# Nanobody design against stage V sporulation protein S

The nanobody covers a surface of stage V sporulation protein S formed by two helices and the neighbouring N-terminal stretch. One helix presents mostly alanines and glycines, the other offers a tyrosine and a proline, and charged residues lie nearby. All structures and binding outcomes described here are computed predictions, not experimental measurements.

Target sequence: MEVLKVATHSKPNAVAGALAGVLREKGVAEIQAIGAGAVNQAVKAIAIARGYVAPSGMDLVCVPTFSDVDIDGEVRTAVRFYVQPKK

Starting nanobody: EVQLVESGGGLVKPGGSLRLSCAASGFTKTVYMKAWFRQAPGKEREFVSAIFGDGFTNYADSVKGRFTISRDNAKNSLYLQMNSLRAEDTAVYYCAAFIVERTRGDYEFSDVWGQGTLVTVSS

Computed backbone of the complex, before any changes:
Amino acid sequence: MEVLKVATHSKPNAVAGALAGVLREKGVAEIQAIGAGAVNQAVKAIAIARGYVAPSGMDLVCVPTFSDVDIDGEVRTAVRFYVQPKK
Amino acid sequence: EVQLVESGGGLVKPGGSLRLSCAASGFTKTVYMKAWFRQAPGKEREFVSAIFGDGFTNYADSVKGRFTISRDNAKNSLYLQMNSLRAEDTAVYYCAAFIVERTRGDYEFSDVWGQGTLVTVSS
């Protein structure tokens, strides 16, 4: 499963296109976001991606979780979004 | 840098057909989705159709059955065959590519747009 690392500077529309492609190819996607700005962009991207995949009858759910990551020797808490089609 | 150029727009009567082309250049990065969008005067840009890396296609309900998206990977081209055109299809049509560039530990997401081609459907 490919992890999409979203940052505060990431454009939600651009992330949404990539997310839609990963969901189509793999059936699931994981998004990593560190900090409030990145979380905001990730959530917006999920919302936009729904529009790209919905015409095929696919709608999306996501499950946010916490994950620790090492950034330059410092442990940072990331939010990870596990995104998949609604069953 | 990826650049997209649309062509094939024009004036057509209701019930007619047009084929739009989108030529891509500068392409060296992973593209997850290629798409057509359109914007009618006074309206927001709306999704029309997409084609994904595996060849799967998707269509907005308003164009399903009338429009067909396709691609030619050898020519780096995207196409939109528009049949049974209606006045409400009048818009500037945009080609878009959704690109990820991966560097050491970082991801850069880009949405690249063409400048648009005008389609006018009128009696």

Numbering runs sequentially along each chain, not by an antibody scheme. At the start, binder Tyr32, Phe52, Phe98 and Phe109 lie along the alanine-rich helix, while Met33 and framework residues Phe37 and Phe47 gather around target Tyr52. Binder Asp54, Arg102 and Asp111 form salt bridges with target Arg24, Glu2 and Lys11, respectively. Each candidate is built on the running best and compared with it.

## Candidate 1: N58W, F98N, S110I

With N58W in CDR2 and F98N and S110I in CDR3, the design underperforms badly in silico. Originally, Asn58 hydrogen-bonds to the backbone of target Tyr52, Phe98 covers target Asn13 and Gly17, and Ser110 makes little contact. No reliable pose emerges, so crowding at 58 and lost aromatic packing at 98 are only possible causes.

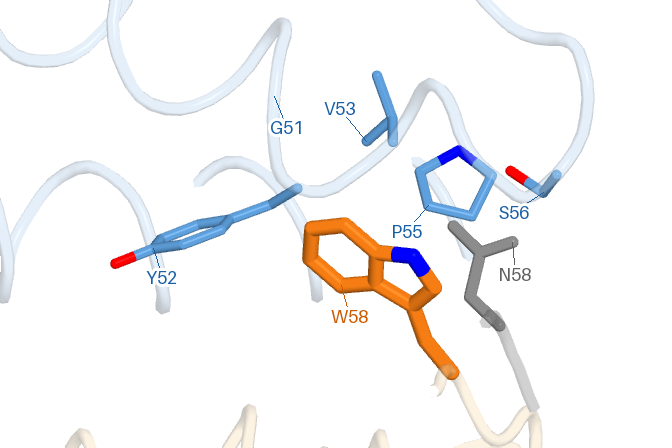
N58W beside target Tyr52 and Pro55, with the old side chain gray, the new one orange and target residues blue. Dashes in these pictures mark polar contacts in a single prediction; the description keeps to bonds found in a majority of the models.

## Candidate 2: Y32G, F56G, N58S

Y32G in CDR1, with F56G and N58S in CDR2, performs about level with the start in silico and is not kept. The glycines give up ring contacts with target Ala18, Val22, Arg24 and Ser56, while Ser58 preserves the hydrogen bond to the backbone of target Tyr52. Binder Met33 and Phe52 newly reach target Gly17 and Val53, respectively, which may compensate.

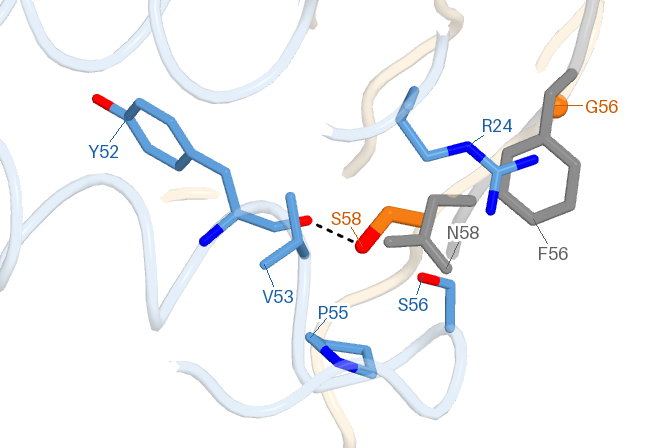
N58S and F56G near target Arg24, Tyr52 and Pro55.

## Candidate 3: F52V, F56E, E108L

Combining F52V and F56E in CDR2 with E108L in CDR3 underperforms by a wide margin in silico. Both phenylalanines originally lean on target Arg24, and Glu108 hydrogen-bonds to target His9. The new placement is uncertain, but valine may be too short to cover target Ala20 and Gly21 as Phe52 does.

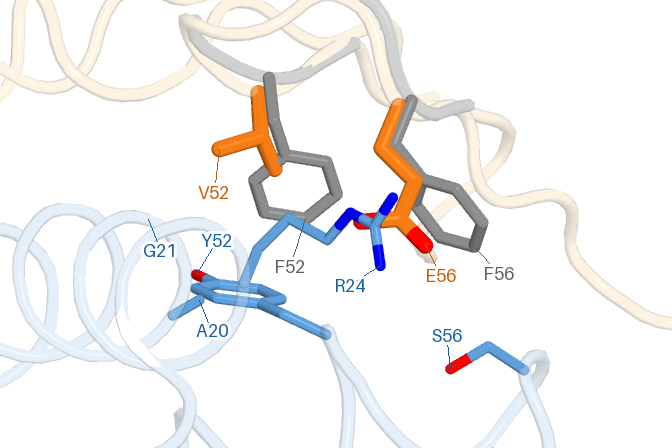
F52V and F56E laid onto the earlier pose, near target Ala20, Gly21 and Arg24.

## Candidate 4: Y32L, Y59T, F98G

Y32L, Y59T and F98G, one in each CDR, together underperform severely in silico, leaving no dependable pose. Binder Tyr32 is expendable in candidate 2 and Tyr59 only grazes target Pro55, so suspicion falls on removing the Phe98 ring from target Asn13 and Gly17.

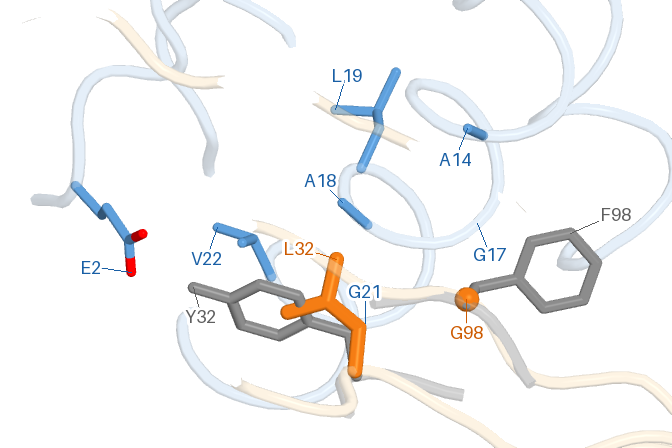
Y32L and F98G laid onto the earlier pose, along target Gly17, Ala18 and Gly21.

## Candidate 5: Y32F, F52L

The pair Y32F in CDR1 and F52L in CDR2 greatly underperforms in silico. The original rings both meet target Gly21, and the new contacts cannot be assigned. Both replacements are hydrophobic, which suggests that shape matters too: leucine lacks a flat face to lay against the helix.

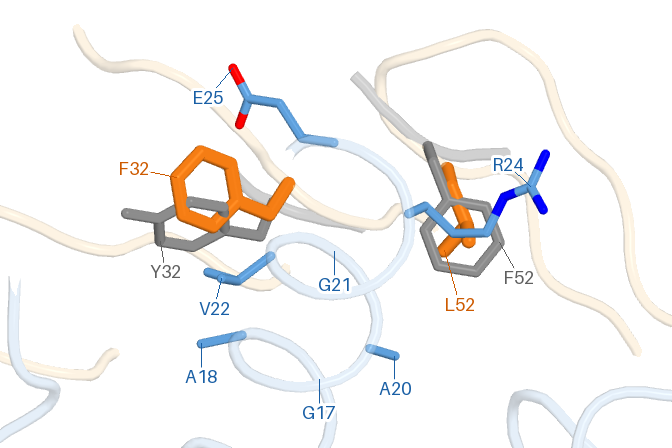
Y32F and F52L around target Ala18, Gly21 and Arg24.

## Candidate 6: G105E, F109E, D111Q

The CDR3 replacements G105E, F109E and D111Q underperform heavily in silico, with no credible pose. Gly105 only skims target Lys5, but Phe109 occupies a nonpolar patch including target Leu4, Val15 and Ala18, where a carboxylate is probably costly. Neutral Gln111 also cannot keep the salt bridge to target Lys11.

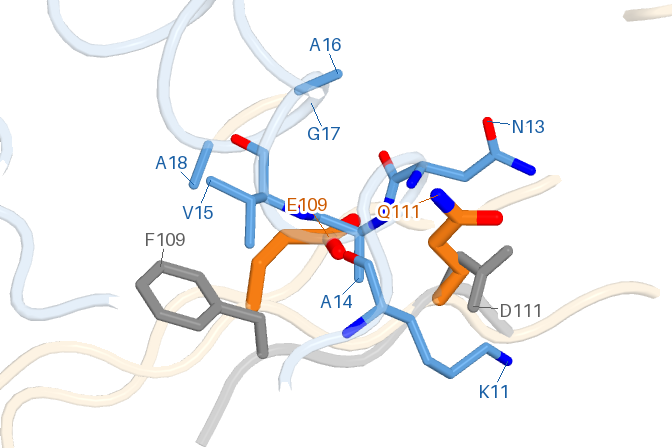
F109E and D111Q laid onto the earlier pose, by target Lys11, Ala14 and Val15.

## Candidate 7: Y32G, V100T, F109P

Y32G in CDR1, with V100T and F109P in CDR3, outperforms the start in silico, and all three carry forward. Pro109 covers less than phenylalanine but retains target Leu4, Val15 and Ala18, while Gly32 and Thr100 make little or no contact. Binder Met33 gains target Gly17, Phe98 gains target Ala14, and Asn58 adds a hydrogen bond to the backbone of target Gly51. Smaller side chains and a stiffer loop may let the nanobody seat better, though no single replacement is isolated.

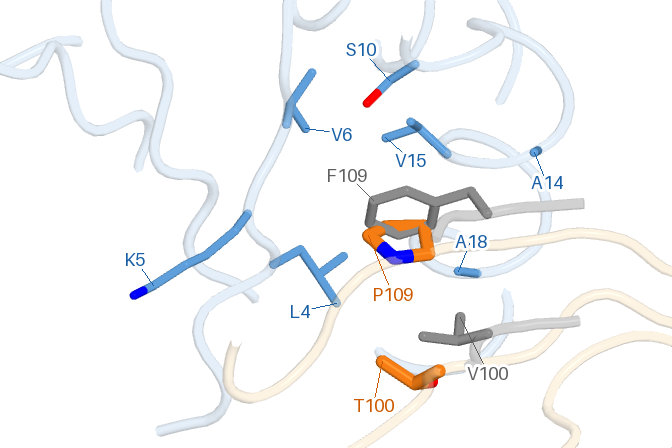
F109P and V100T near target Leu4, Val15 and Ala18.

## Candidate 8: F56G, N58S, I99W

Adding F56G and N58S in CDR2 and I99W in CDR3 gives a design that outperforms in silico and becomes the running best. Gly56 largely lets go of target Arg24, and Ser58 keeps the hydrogen bond to target Tyr52 but loses Gly51 and Pro55. Trp99, like isoleucine, merely brushes target Ala18. These contacts do not explain the gain.

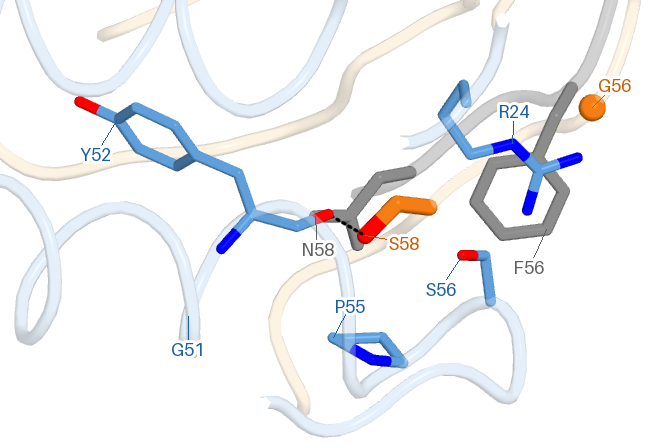
N58S and F56G beside target Arg24, Gly51 and Tyr52.

## Candidate 9: S58Y, Y107H

In silico, S58Y in CDR2 with Y107H in CDR3 underperforms sharply. In the running best, Ser58 bonds to the backbone of target Tyr52, while Tyr107 rests on target Glu2 and pairs backbone to backbone with target Lys5. The new pose is unresolved, but as in candidate 1, a large ring may not fit at 58.

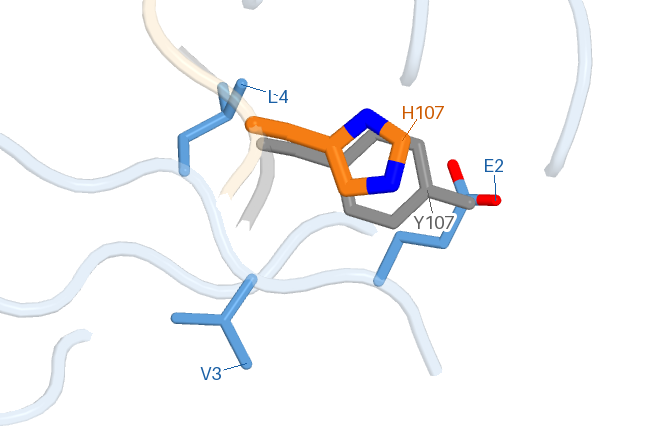
Y107H next to target Glu2, Val3 and Leu4.

## Candidate 10: G56F, P109F

Restoring two starting residues, through G56F in CDR2 and P109F in CDR3, strongly underperforms in silico. Phe56 regains target Arg24 and Ser56, and Phe109 spreads across its original patch, yet binder Tyr107 loses its backbone hydrogen bond with target Lys5. Loop geometry may therefore matter more here than added packing.

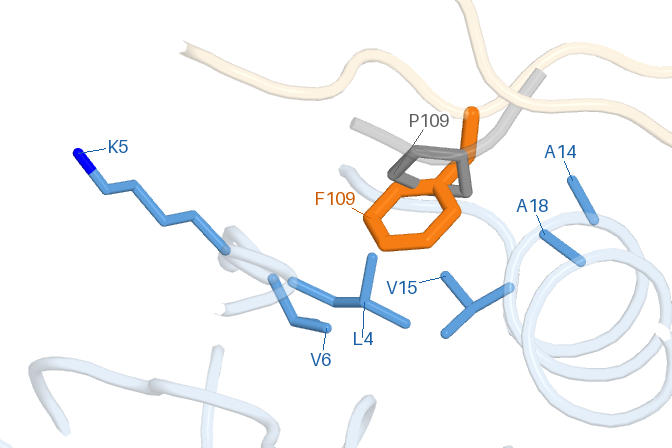
P109F among target Leu4, Lys5, Val15 and Ala18.

## Candidate 11: M33F, G56E, Y107R

A candidate carrying M33F, G56E and Y107R across the three CDRs underperforms drastically in silico and cannot be placed reliably. Phenylalanine may crowd target Tyr52 where flexible Met33 fits, and Arg107 removes the ring lying on target Glu2. Any attraction between Glu56 and target Arg24 fails to rescue the combination.

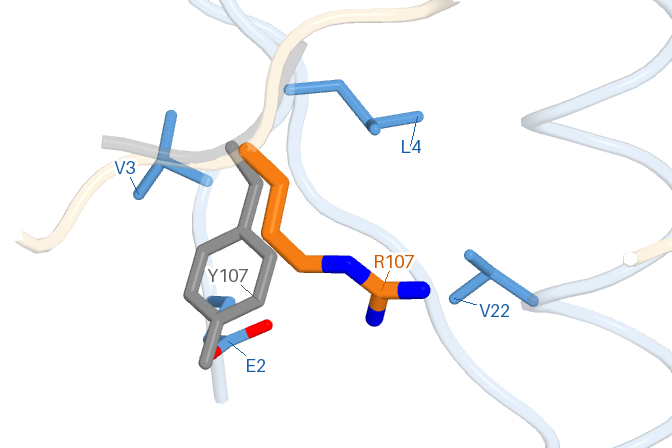
Y107R near target Glu2, Val3 and Leu4.

## Candidate 12: Y59W, E108L

Y59W in CDR2 and E108L in CDR3 jointly outperform the running best in silico, and both are kept. Trp59 settles against target Pro55, which tyrosine only grazes, and binder Ser58 now meets that proline too. Leu108, like glutamate, stays at the fringe of target Leu4 and Lys5. Aromatic packing on proline is the likelier explanation, although the pair is not separated.

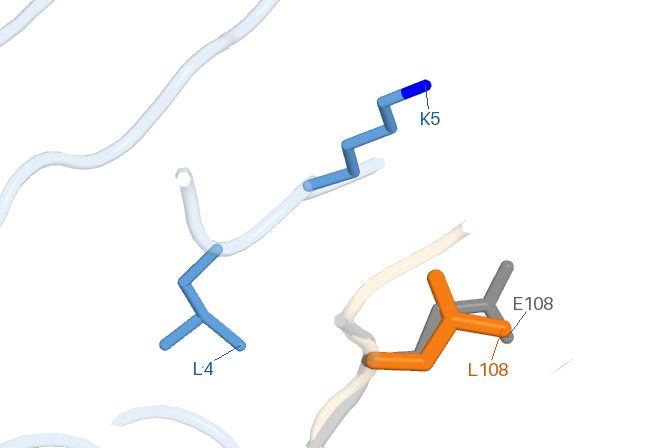
E108L beside target Leu4 and Lys5.

## Candidate 13: T57S, F98Q, L108I

T57S in CDR2, with F98Q and L108I in CDR3, underperforms by a large margin in silico. Thr57 and Leu108 are peripheral, whereas Phe98 lies on target Ala14 and Gly17. No trustworthy pose results, but flexible, polar glutamine is plausibly a poor match for that flat surface.

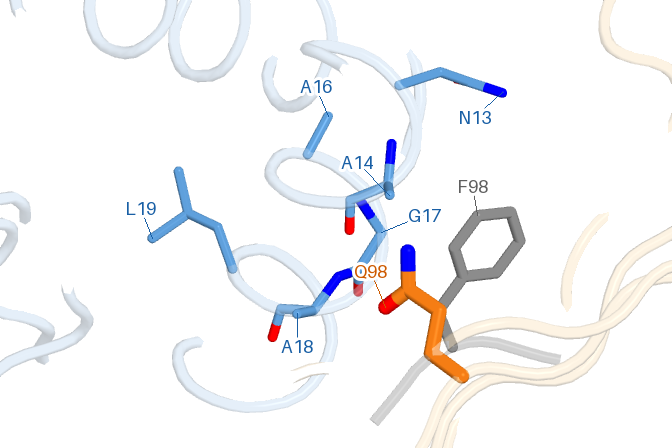
F98Q laid onto the earlier pose, over target Ala14 and Gly17.

## Candidate 14: V31R, D54Y, T100Y

With V31R, D54Y and T100Y, one per CDR, the nanobody severely underperforms in silico, and its placement is unclear. Val31 has no stable contact to lose, but replacing Asp54 removes the charge paired with target Arg24. Tyrosine may also be too large where Thr100 skims target Leu4, Ala18 and Val22.

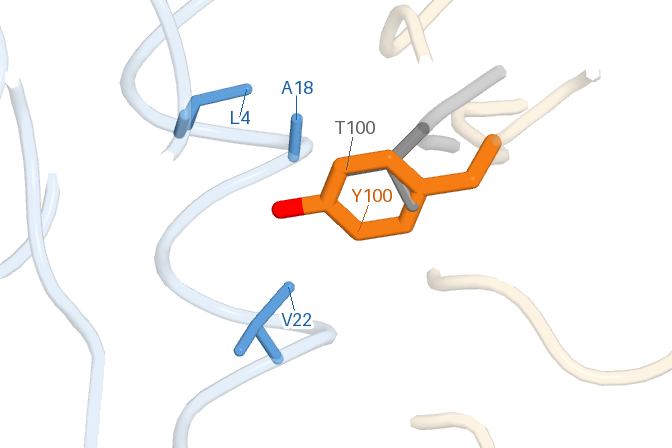
T100Y laid onto the earlier pose, near target Leu4, Ala18 and Val22.

## Candidate 15: V31I, P109V, S110F

V31I in CDR1, with P109V and S110F in CDR3, underperforms in silico. Val109 keeps target Leu4 and Val15 and adds Ala14 and Ala18, while binder positions 31 and 110 still lack lasting contacts. Broader packing again brings no benefit, consistent with a role for proline in shaping the loop.

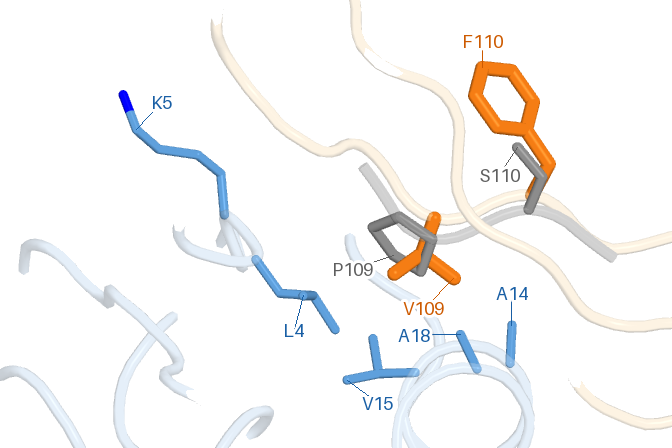
P109V and S110F by target Leu4, Ala14 and Val15.

## Candidate 16: V31K, F52E

Pairing V31K in CDR1 with F52E in CDR2 underperforms greatly in silico, without a dependable pose. Val31 makes no regular contact, but Phe52 covers target Ala20, Arg24 and Val53. Glutamate could in principle pair with the arginine, yet probably suits the nonpolar neighbours badly.

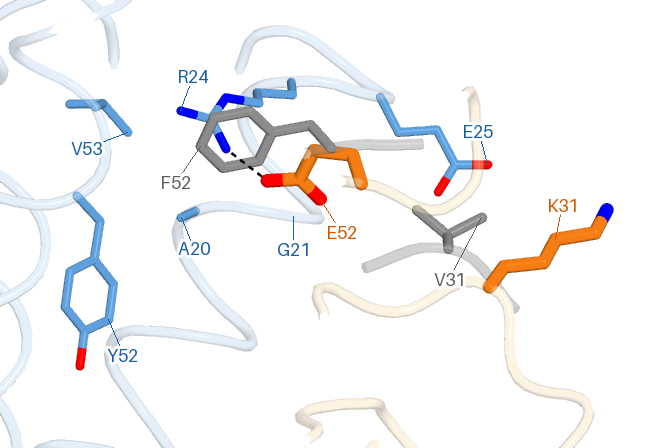
F52E and V31K with target Ala20, Arg24 and Val53.

## Candidate 17: M33N, D54Y, W99V

M33N, D54Y and W99V, spanning all three CDRs, underperform heavily in silico. Beforehand, Met33 lies against target Gly17 and Tyr52, Asp54 pairs with target Arg24, and Trp99 hardly reaches target Ala18. The new contacts are unknown; losing either the nonpolar packing or the salt bridge could contribute.

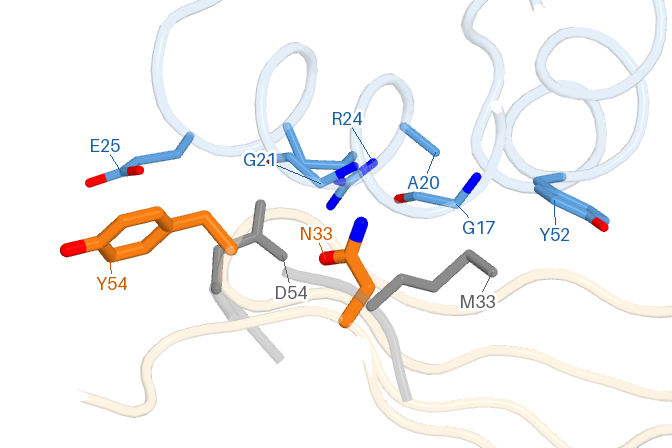
M33N and D54Y laid onto the earlier pose, near target Gly17, Arg24 and Tyr52.

## Candidate 18: F52S, T100L

In silico, F52S in CDR2 with T100L in CDR3 underperforms badly and yields no clear pose. Serine probably leaves target Ala20, Arg24 and Val53 uncovered, though an effect of leucine at the lightly engaged position 100 cannot be excluded.

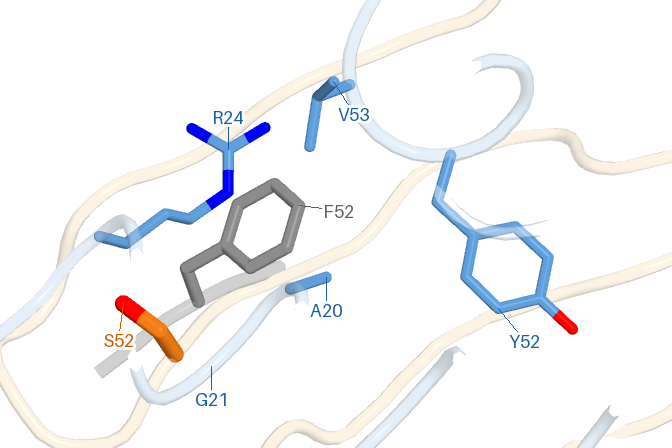
F52S facing target Ala20, Arg24 and Val53.

## Candidate 19: D106K, L108V

The CDR3 pair D106K and L108V underperforms in silico. Asp106 forms a salt bridge with target Lys5, whereas Lys106 instead touches target Val3 and hydrogen-bonds to target Gln32. Val108 has no lasting contact, binder Arg102 loses its bridge to target Glu2, and Pro109 loses its packing on target Leu4. The charge reversal may shift the loop.

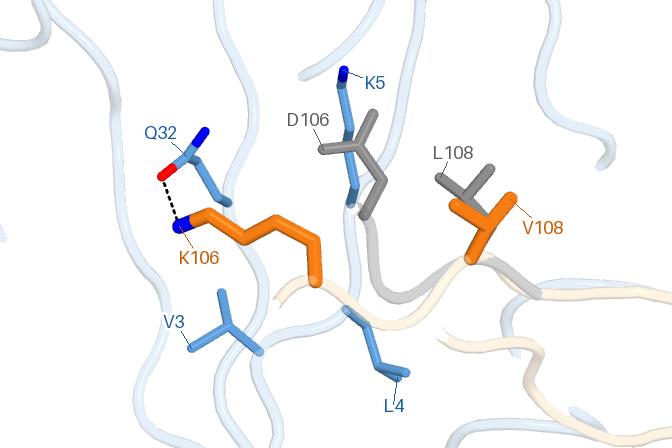
D106K and L108V near target Val3, Lys5 and Gln32.

## The design with Y32G, F56G, N58S, Y59W, I99W, V100T, E108L and F109P

Candidate 12, which inherits the replacements of candidates 7 and 8, is the overall best. It far outperforms the start in silico and has a confidently predicted interface.

Final sequence: EVQLVESGGGLVKPGGSLRLSCAASGFTKTVGMKAWFRQAPGKEREFVSAIFGDGGTSWADSVKGRFTISRDNAKNSLYLQMNSLRAEDTAVYYCAAFWTERTRGDYLPSDVWGQGTLVTVSS

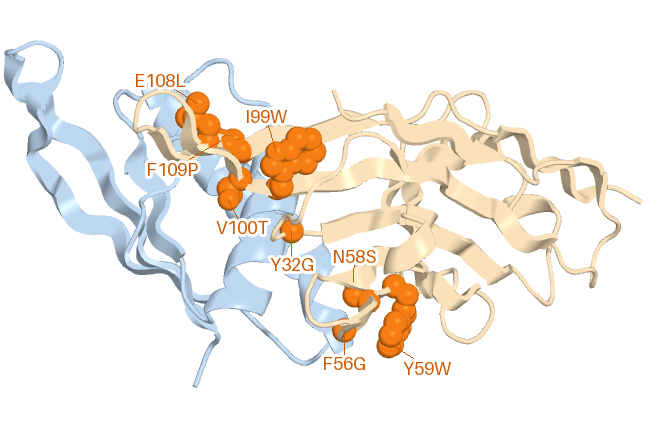
The final complex, with the target pale blue, the binder pale orange and side chains that differ from the start as orange spheres.

## What the predictions favor

The predictions favor flat aromatic side chains against the target's alanine-rich helix: binder Phe98 over target Ala14 and Gly17, and binder Phe52 against target Ala20, Arg24 and nearby Val53. Every candidate replacing either fares much worse, although always with other replacements present. On the other helix, target Tyr52 is met by nonpolar binder Met33, Phe37 and Phe47, with a small hydrogen-bonding residue at 58 for its backbone. Binder Trp59 supplies a broad ring for target Pro55.

In CDR3, the favored arrangement puts compact Pro109 against target Leu4 and Val15 and pairs the backbone of Tyr107 with target Lys5. Complementary charges complete the modelled interface, with binder Asp54, Arg102, Asp106 and Asp111 facing target Arg24, Glu2, Lys5 and Lys11, respectively.

Glycine is tolerated at binder positions 32 and 56. The predictions argue against large rings at 58, polar replacements at the nonpolar anchors, removing or reversing the paired charges, and adding bulk at 109 simply to gain contact.